How does a small helical protein hold on to the face of a β-sheet where greasy and polar side chains lie side by side? It has to cover the nonpolar patches without stranding the groups that need hydrogen bonds. That was the problem posed by a site on the phosphatase NudJ, from Gammaproteobacteria, for a 70-residue minibinder.

The target sequence: MIATIAQDSPRWRPNATVAAVIADGDRFLLVEESDPSTGATVFNQPAGHLEPGEGLIAAVEREVLEETRWHCHVSNYLGVALYTGGNGVTYLRHTFVATALTHDPTKALDPSIIAVHWFSLDEIRHRSQQLRSPLVYKAIEQFIKGQWAPLSLVVDL

The starting binder: RRALTVSEKVERFMRLLREYLREKGLISSDSPNSASIRFFRANPELRALFLRFLKGGDEEALREFFRRNR

Backbone model:
């Protein structure tokens, strides 16, 4: 079956996003942000939309810098998740494993970001009702279990 | 003789990289952190050495790379 659109109307498509699990010992880098669909304050991995012409790894590096002011190094692919948010939008979220390298205080912080946190697993569990989606905790579980792949799995032509 | 944490290994790696770049005249003490990141990202061998360093803390291999590339 041909996967490309050959029809009279635009075919439905999900929003492609990237995210990063960034750990330092037993702590994880999370952002505190406003959920535009509910107005509530939520916690998430640094994450955002893939932009036109952008490679997946570059997108992760950009989003982490914009949302946390950290330069990072992406080392592994954690996986892909499909979910439909409260706004009815379906996201195809590619999550990566990365290491925070150095802070860059001269970069403008994304105005939607309230704060940046290094939370322990227990702190994350305690905040389970404030996680942006079930995928936030799932990604951390996958990381702790070592369920990630080499970056060679990710082909960026 | 305790094992370094990830952040301690990263800090040591970045310090050695900045020292190397300063010795080569490629940055100064006033250069922003992004200058070292640009060099790191442009050098595949250095990126591979970074990952090895994180796994085993092999500082000698890293110093040998910098010595060889002076």
């Amino acid at each position: 079956m041909i996967a490309t659109i050959a029809q009279d109307s635009p075919r439905w498509r999900p929003n492609a996003t990237v995210a990063a699990v960034i750990a330092d010992g037993d702590r994880f880098l999370l952002v505190e942000e406003s959920d535009p669909s509910t107005g509530a304050t939520v916690f998430n991995q640094p994450a955002g939309h893939l932009e036109p012409g952008e490679g997946l790894i570059a997108a992760v590096e950009r989003e982490v810098l914009e949302e946390t002011r950290w330069h990072c190094h992406v080392s592994n692919y954690l996986g892909v998740a499909l979910y439909t948010g409260g706004n009815g939008v379906t996201y195809l979220r590619h999550t990566f494993v990365a290491t925070a390298l150095t802070h860059d205080p001269t970069k403008a912080l994304d105005p939607s970001i309230i704060a940046v946190h290094w939370f322990s697993l227990d702190e994350i569990r305690h905040r389970s009702q404030q996680l942006r989606s079930p995928l936030v905790y799932k990604a951390i579980e996958q990381f702790i279990k070592g369920q990630w792949a080499p970056l060679s799995l990710v082909v960026d032509l | 003789r305790r094992a370094l944490t990830v952040s301690e290994k990263v800090e040591r790696f970045m310090r050695l990289l900045r020292e190397y770049l300063r010795e080569k005249g490629l940055i100064s003490s006033d250069s922003p952190n992004s200058a070292s990141i640009r060099f790191f990202r442009a050098n595949p061998e250095l990126r591979a050495l970074f990952l090895r360093f994180l796994k085993g803390g092999d500082e000698e291999a890293l110093r040998e790379f910098f010595r060889r590339n002076r």

Every structure and every verdict on binding here came from computation, and none from measurement.

In the starting model, the binder's Val10, Ile37, Phe40 and Phe50 surrounded the target's Leu101. Along the edges, binder Ser7 hydrogen-bonded to target Asp24, Asn33 to target Thr102, and Arg41 paired with target Glu61. A script made substitutions in the binder, and each mutant was compared with the parent, the best design up to that point.

V10A+R41M+L54K was predicted to destabilize the complex severely. No reliable binding pose emerged. Alanine offered less to the target's Leu101, while methionine could replace neither Arg41's salt bridge to target Glu61 nor its hydrogen bond to the target's Cys72 backbone. Lysine also put a charge near target Thr99. Any of these could have mattered.

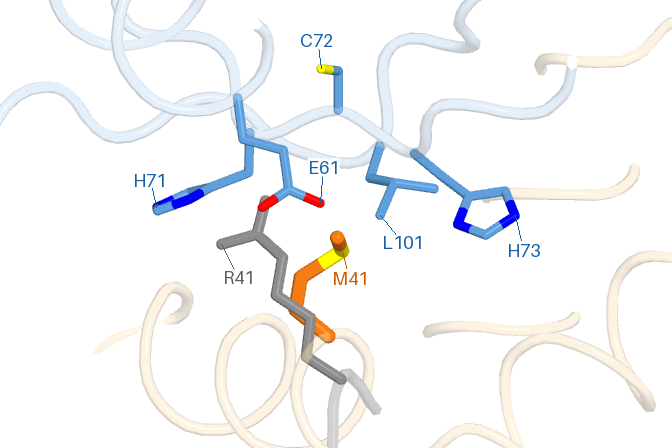
R41M laid onto the parent's pose near target Glu61 and Cys72, with the old side chain gray, the new one orange and target residues blue. Each close-up shows one of several predicted models, with close polar atoms joined by dashes; some don't hold up in repeat predictions, and the text doesn't count them.

I37V was expected to help, and it became the parent. On the second helix, isoleucine had touched the target's His71, Leu101 and Thr102, whereas valine kept only His71. Removing a methyl group may have eased crowding, though the contacts alone did not explain the gain.

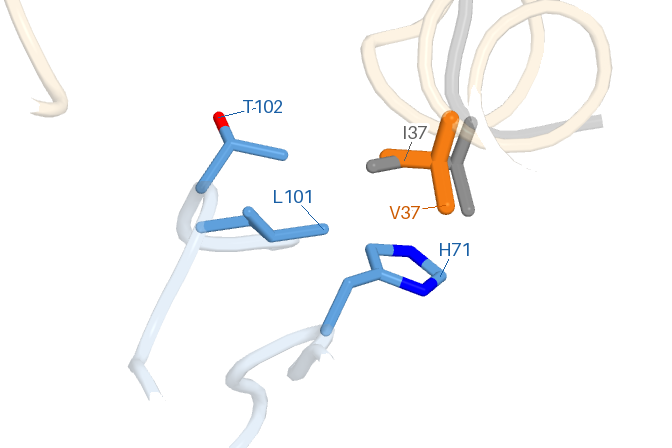
I37V beside target His71, Leu101 and Thr102.

For V10F+N33L+F50D, the prediction was strong destabilization. The binder found no convincing placement. Leucine could not make Asn33's hydrogen bonds to the target's Thr102 and His103 backbone. Around target Leu101, a bulky ring replaced valine and a carboxylate replaced phenylalanine, both plausible liabilities.

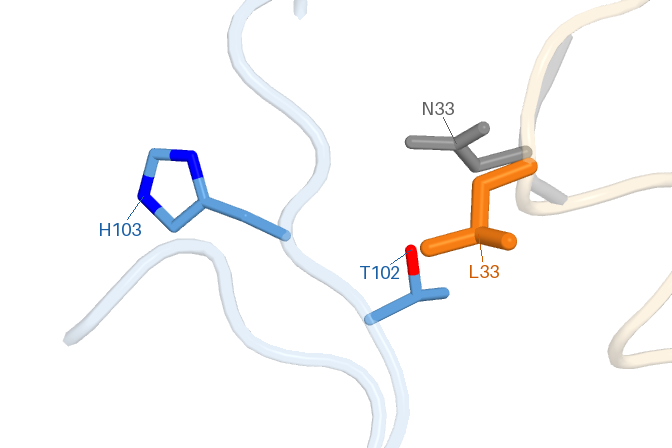
N33L laid onto the parent's pose near target Thr102 and His103.

V6H+N33D+S34A was expected to hurt. Binder positions 6 and 34 only grazed the target before and after. Asp33 still lay against target Thr102 but made neither of the asparagine's hydrogen bonds, a possible cost in this combination.

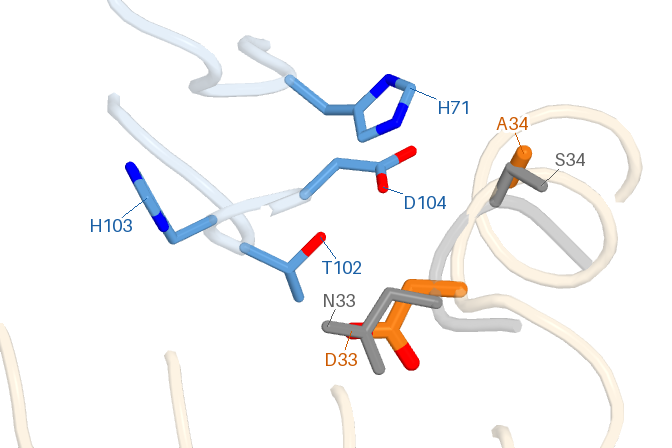
N33D and S34A with target His71, Thr102, His103 and Asp104.

R1S+F39H+L51D was predicted to stabilize the complex greatly, and all three substitutions were carried forward. Binder positions 1 and 39 had no consistent contact with the target in either form. On the third helix, Leu51 had only brushed the target's His73 and Ser75, but aspartate hydrogen-bonded to His73. Giving that imidazole a polar partner was the most visible explanation, although it was not tested alone.

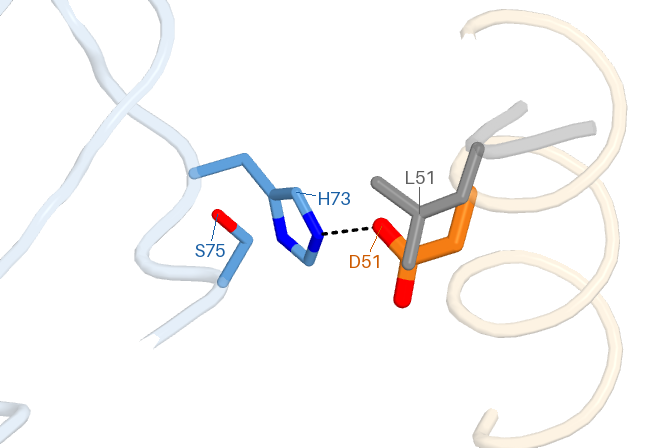
L51D beside target His73 and Ser75.

R47S+F50H+D51H was expected to hurt badly. The model could not settle on a pose. All three original side chains had met the target's His73, so this mutant disturbed its surroundings at once, shortening the arginine, making the ring polar and removing the carboxylate.

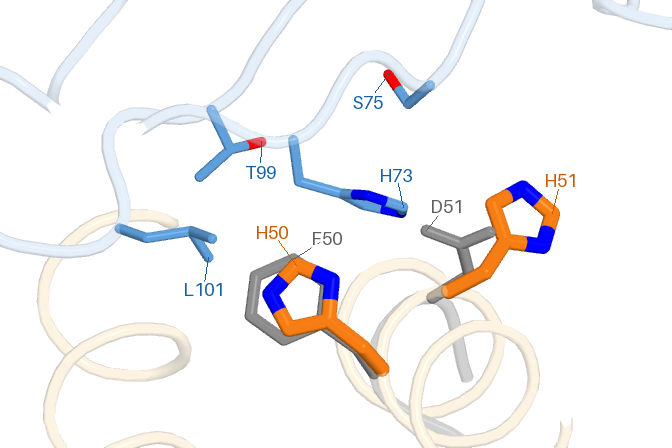
F50H and D51H with target His73, Ser75, Thr99 and Leu101.

N33D+F40I+F50L was predicted to stabilize the complex, and it took over as parent. Ile40 scarcely reached target Leu101, while Leu50 kept the target's His73 and Leu101 but gave up Thr99. This time Asp33 retained the hydrogen bond to target Thr102, so aspartate was not inherently unsuitable. Binder Ser34 came to rest on target His71, and binder Arg47 left target His73. Perhaps two smaller side chains let the helices seat better.

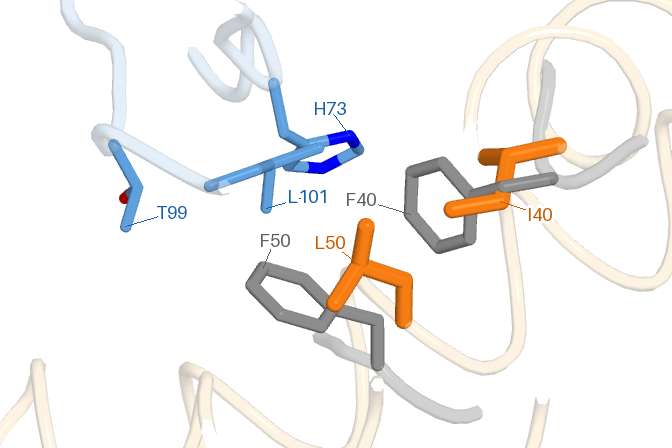
F50L and F40I with target His73, Thr99 and Leu101.

V10P alone was predicted to be highly destabilizing. Valine had rested on the target's Leu101, and with proline no dependable pose remained. Proline lacks the amide hydrogen that a helix needs, so it probably distorted the first helix.

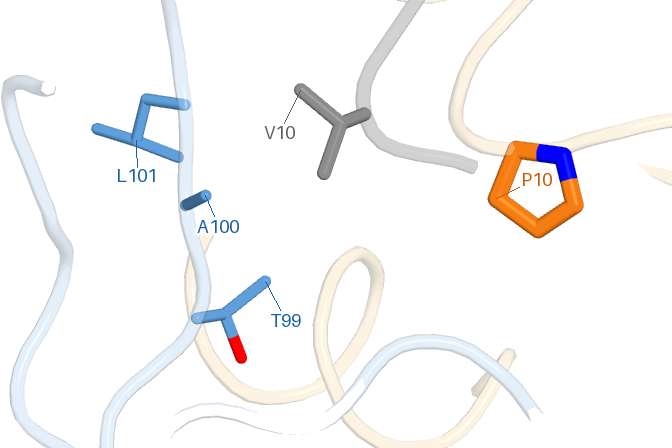
V10P laid onto the parent's pose near target Thr99, Ala100 and Leu101.

A large loss of stability was predicted for R41Y+R47W+K55E. Again the binding mode was unresolved. In the parent, Arg41 and Arg47 both formed salt bridges with the target's Glu61, and aromatic rings could supply neither charge. The third substitution reversed a charge at the fringe, near target Ser75 and Asn76.

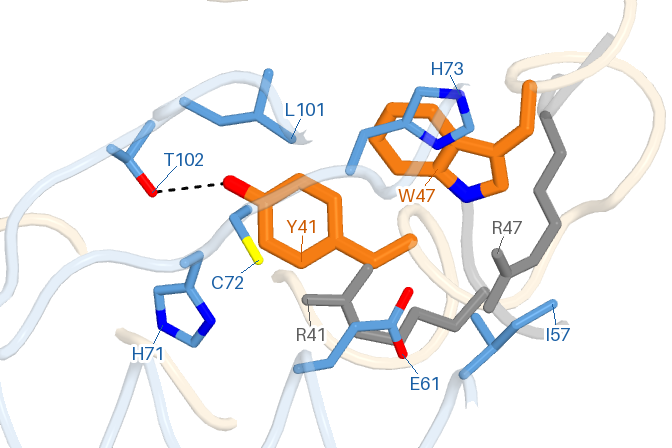
R41Y and R47W with target Ile57, Glu61, His71, Cys72 and His73.

D33N+R41G+D51E was expected to hurt a great deal. Asn33 kept the hydrogen bond to target Thr102, and Glu51 kept the one to target His73. Gly41, however, lost all steady contact, including the links to the target's Glu61 and Cys72. That made it the leading suspect, especially as glycine also weakens helices. New packing by binder Val6 and Arg47 evidently did not compensate.

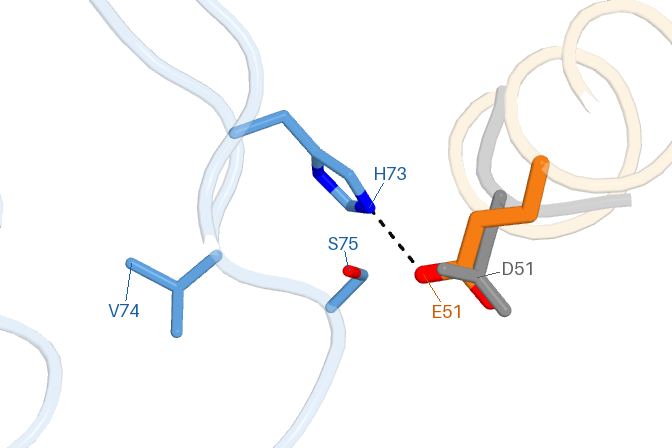
D51E beside target His73, Val74 and Ser75.

R41Q+D51I+L54Y was predicted to destabilize the complex sharply. It yielded no trustworthy pose. Glutamine lacked the charge for target Glu61, isoleucine could not hydrogen-bond to target His73, and tyrosine brought extra bulk where Leu54 had by now settled against target Thr99.

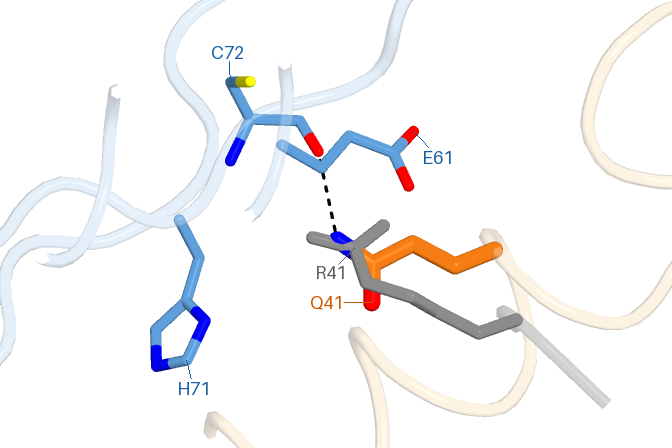
R41Q near target Glu61, His71 and Cys72.

By itself, L54S was expected to hurt considerably. Leucine had covered the target's Thr99, and serine made no lasting contact. Threonine carries a methyl group as well as a hydroxyl, and this one apparently benefited from a nonpolar neighbor long enough to reach it.

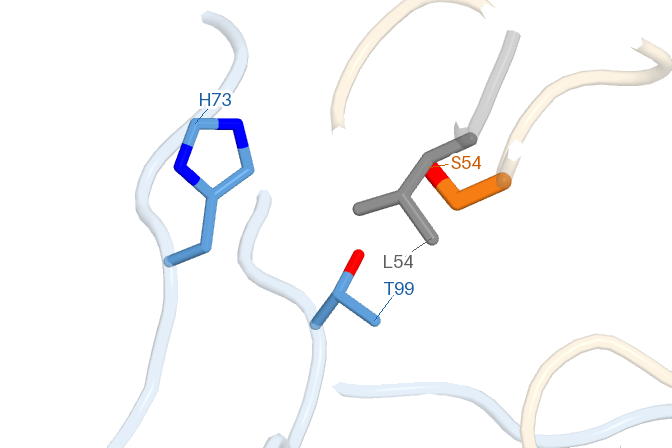
L54S with target His73 and Thr99.

V37I+R47D+D51E was predicted to destabilize the complex markedly. Ile37 regained target Leu101 and binder Met14 picked up target Thr102, but binder Asp33 lost its hydrogen bond and Ser34 its packing. Asp47 traded the salt bridge with target Glu61 for a hydrogen bond to target His73, which Glu51 now hardly touched. Both crowding at position 37 and an acid near Glu61 could have contributed.

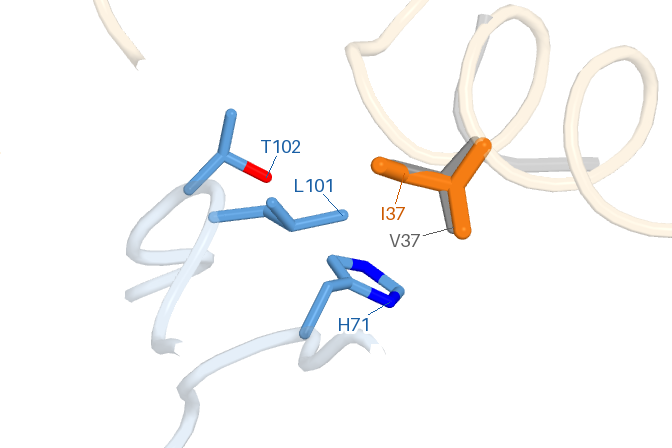
V37I beside target His71, Leu101 and Thr102.

V10P+R41H+D51T was expected to do substantial harm. The binder shifted, losing the contacts of Asp33's hydrogen bond and Ser34's packing. Pro10 still touched target Leu101, and Thr51 still hydrogen-bonded to target His73. His41 hydrogen-bonded to target Glu61, but without the salt bridge or the link to target Cys72. Since proline had been costly alone, histidine's share was unclear.

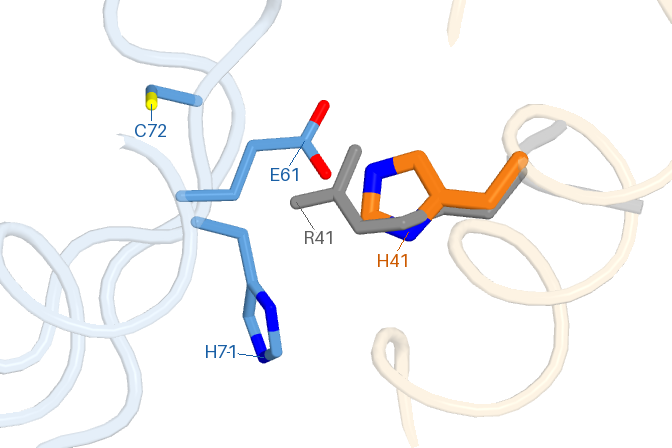
R41H with target Glu61, His71 and Cys72.

V6D+V10I+S34D was expected to hurt. Asp6 gained a backbone hydrogen bond with target Asp24, both Asp6 and Ile10 reached target Thr99, and Asp34 stayed on target His71. Yet binder Asp33 lost its hydrogen bond to target Thr102. Adding acids near the target's Asp24 and Asp104 may have outweighed the extra packing.

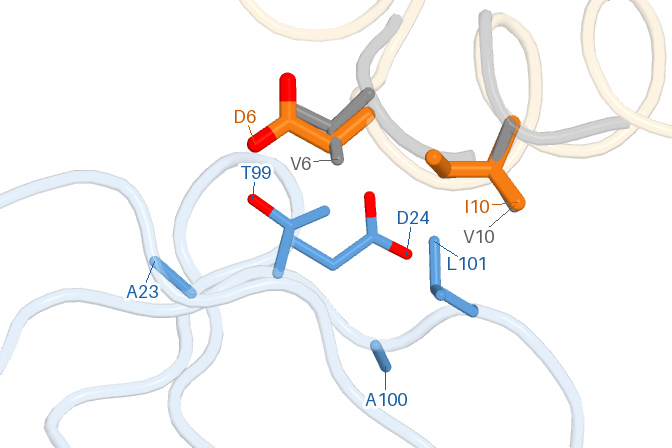
V10I and V6D with target Ala23, Asp24, Thr99, Ala100 and Leu101.

L50F was predicted to destabilize the complex strongly. Phenylalanine touched the same target residues as leucine, His73 and Leu101, and binder Arg47 returned to His73. The contacts did not account for the penalty. Earlier parents had carried this ring, so its fit probably depended on neighbors that had since changed.

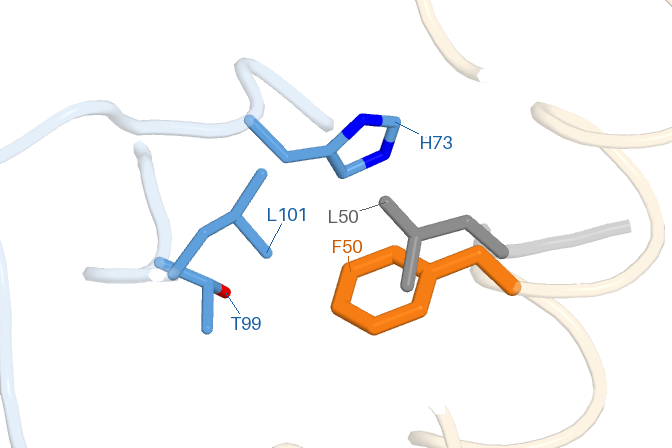
L50F with target His73, Thr99 and Leu101.

The best design was therefore the one carrying R1S+N33D+I37V+F39H+F40I+F50L+L51D. It had a confidently modelled interface and was predicted to form a far more stable complex than the starting binder.

Its sequence: SRALTVSEKVERFMRLLREYLREKGLISSDSPDSASVRHIRANPELRALLDRFLKGGDEEALREFFRRNR

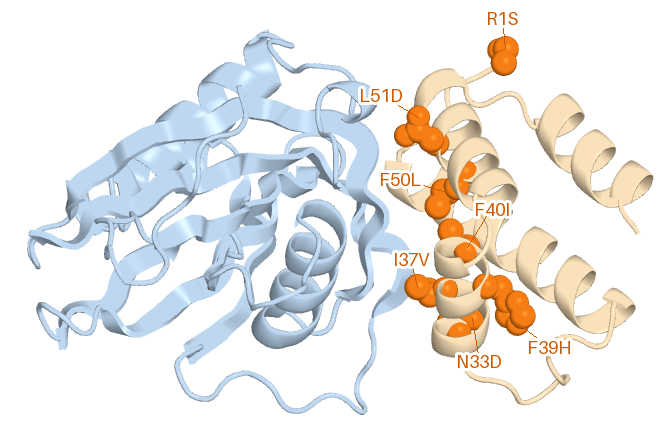
The final complex, with the target pale blue, the binder pale orange and side chains that differ from the start as orange spheres.

So what did this target want? The predictions favored moderate-sized aliphatic side chains over the sheet: binder Val10 and Leu50 on target Leu101, Val37 on target His71, and Leu54 on target Thr99. Single substitutions supported valine over isoleucine at 37 and leucine over phenylalanine at 50, and argued against proline at 10 or serine at 54.

Around that center, they favored matched polar partners, though this evidence came from combined substitutions. Binder Arg41 and Arg47 met target Glu61, with Arg41 also holding the target's Cys72 backbone. Binder Asp51 hydrogen-bonded to target His73, and Asp33 to target Thr102, with a small Ser34 against target His71. The things to avoid were stripping positive charge from around Glu61, interrupting the first helix, and adding bulk merely to touch more of the target.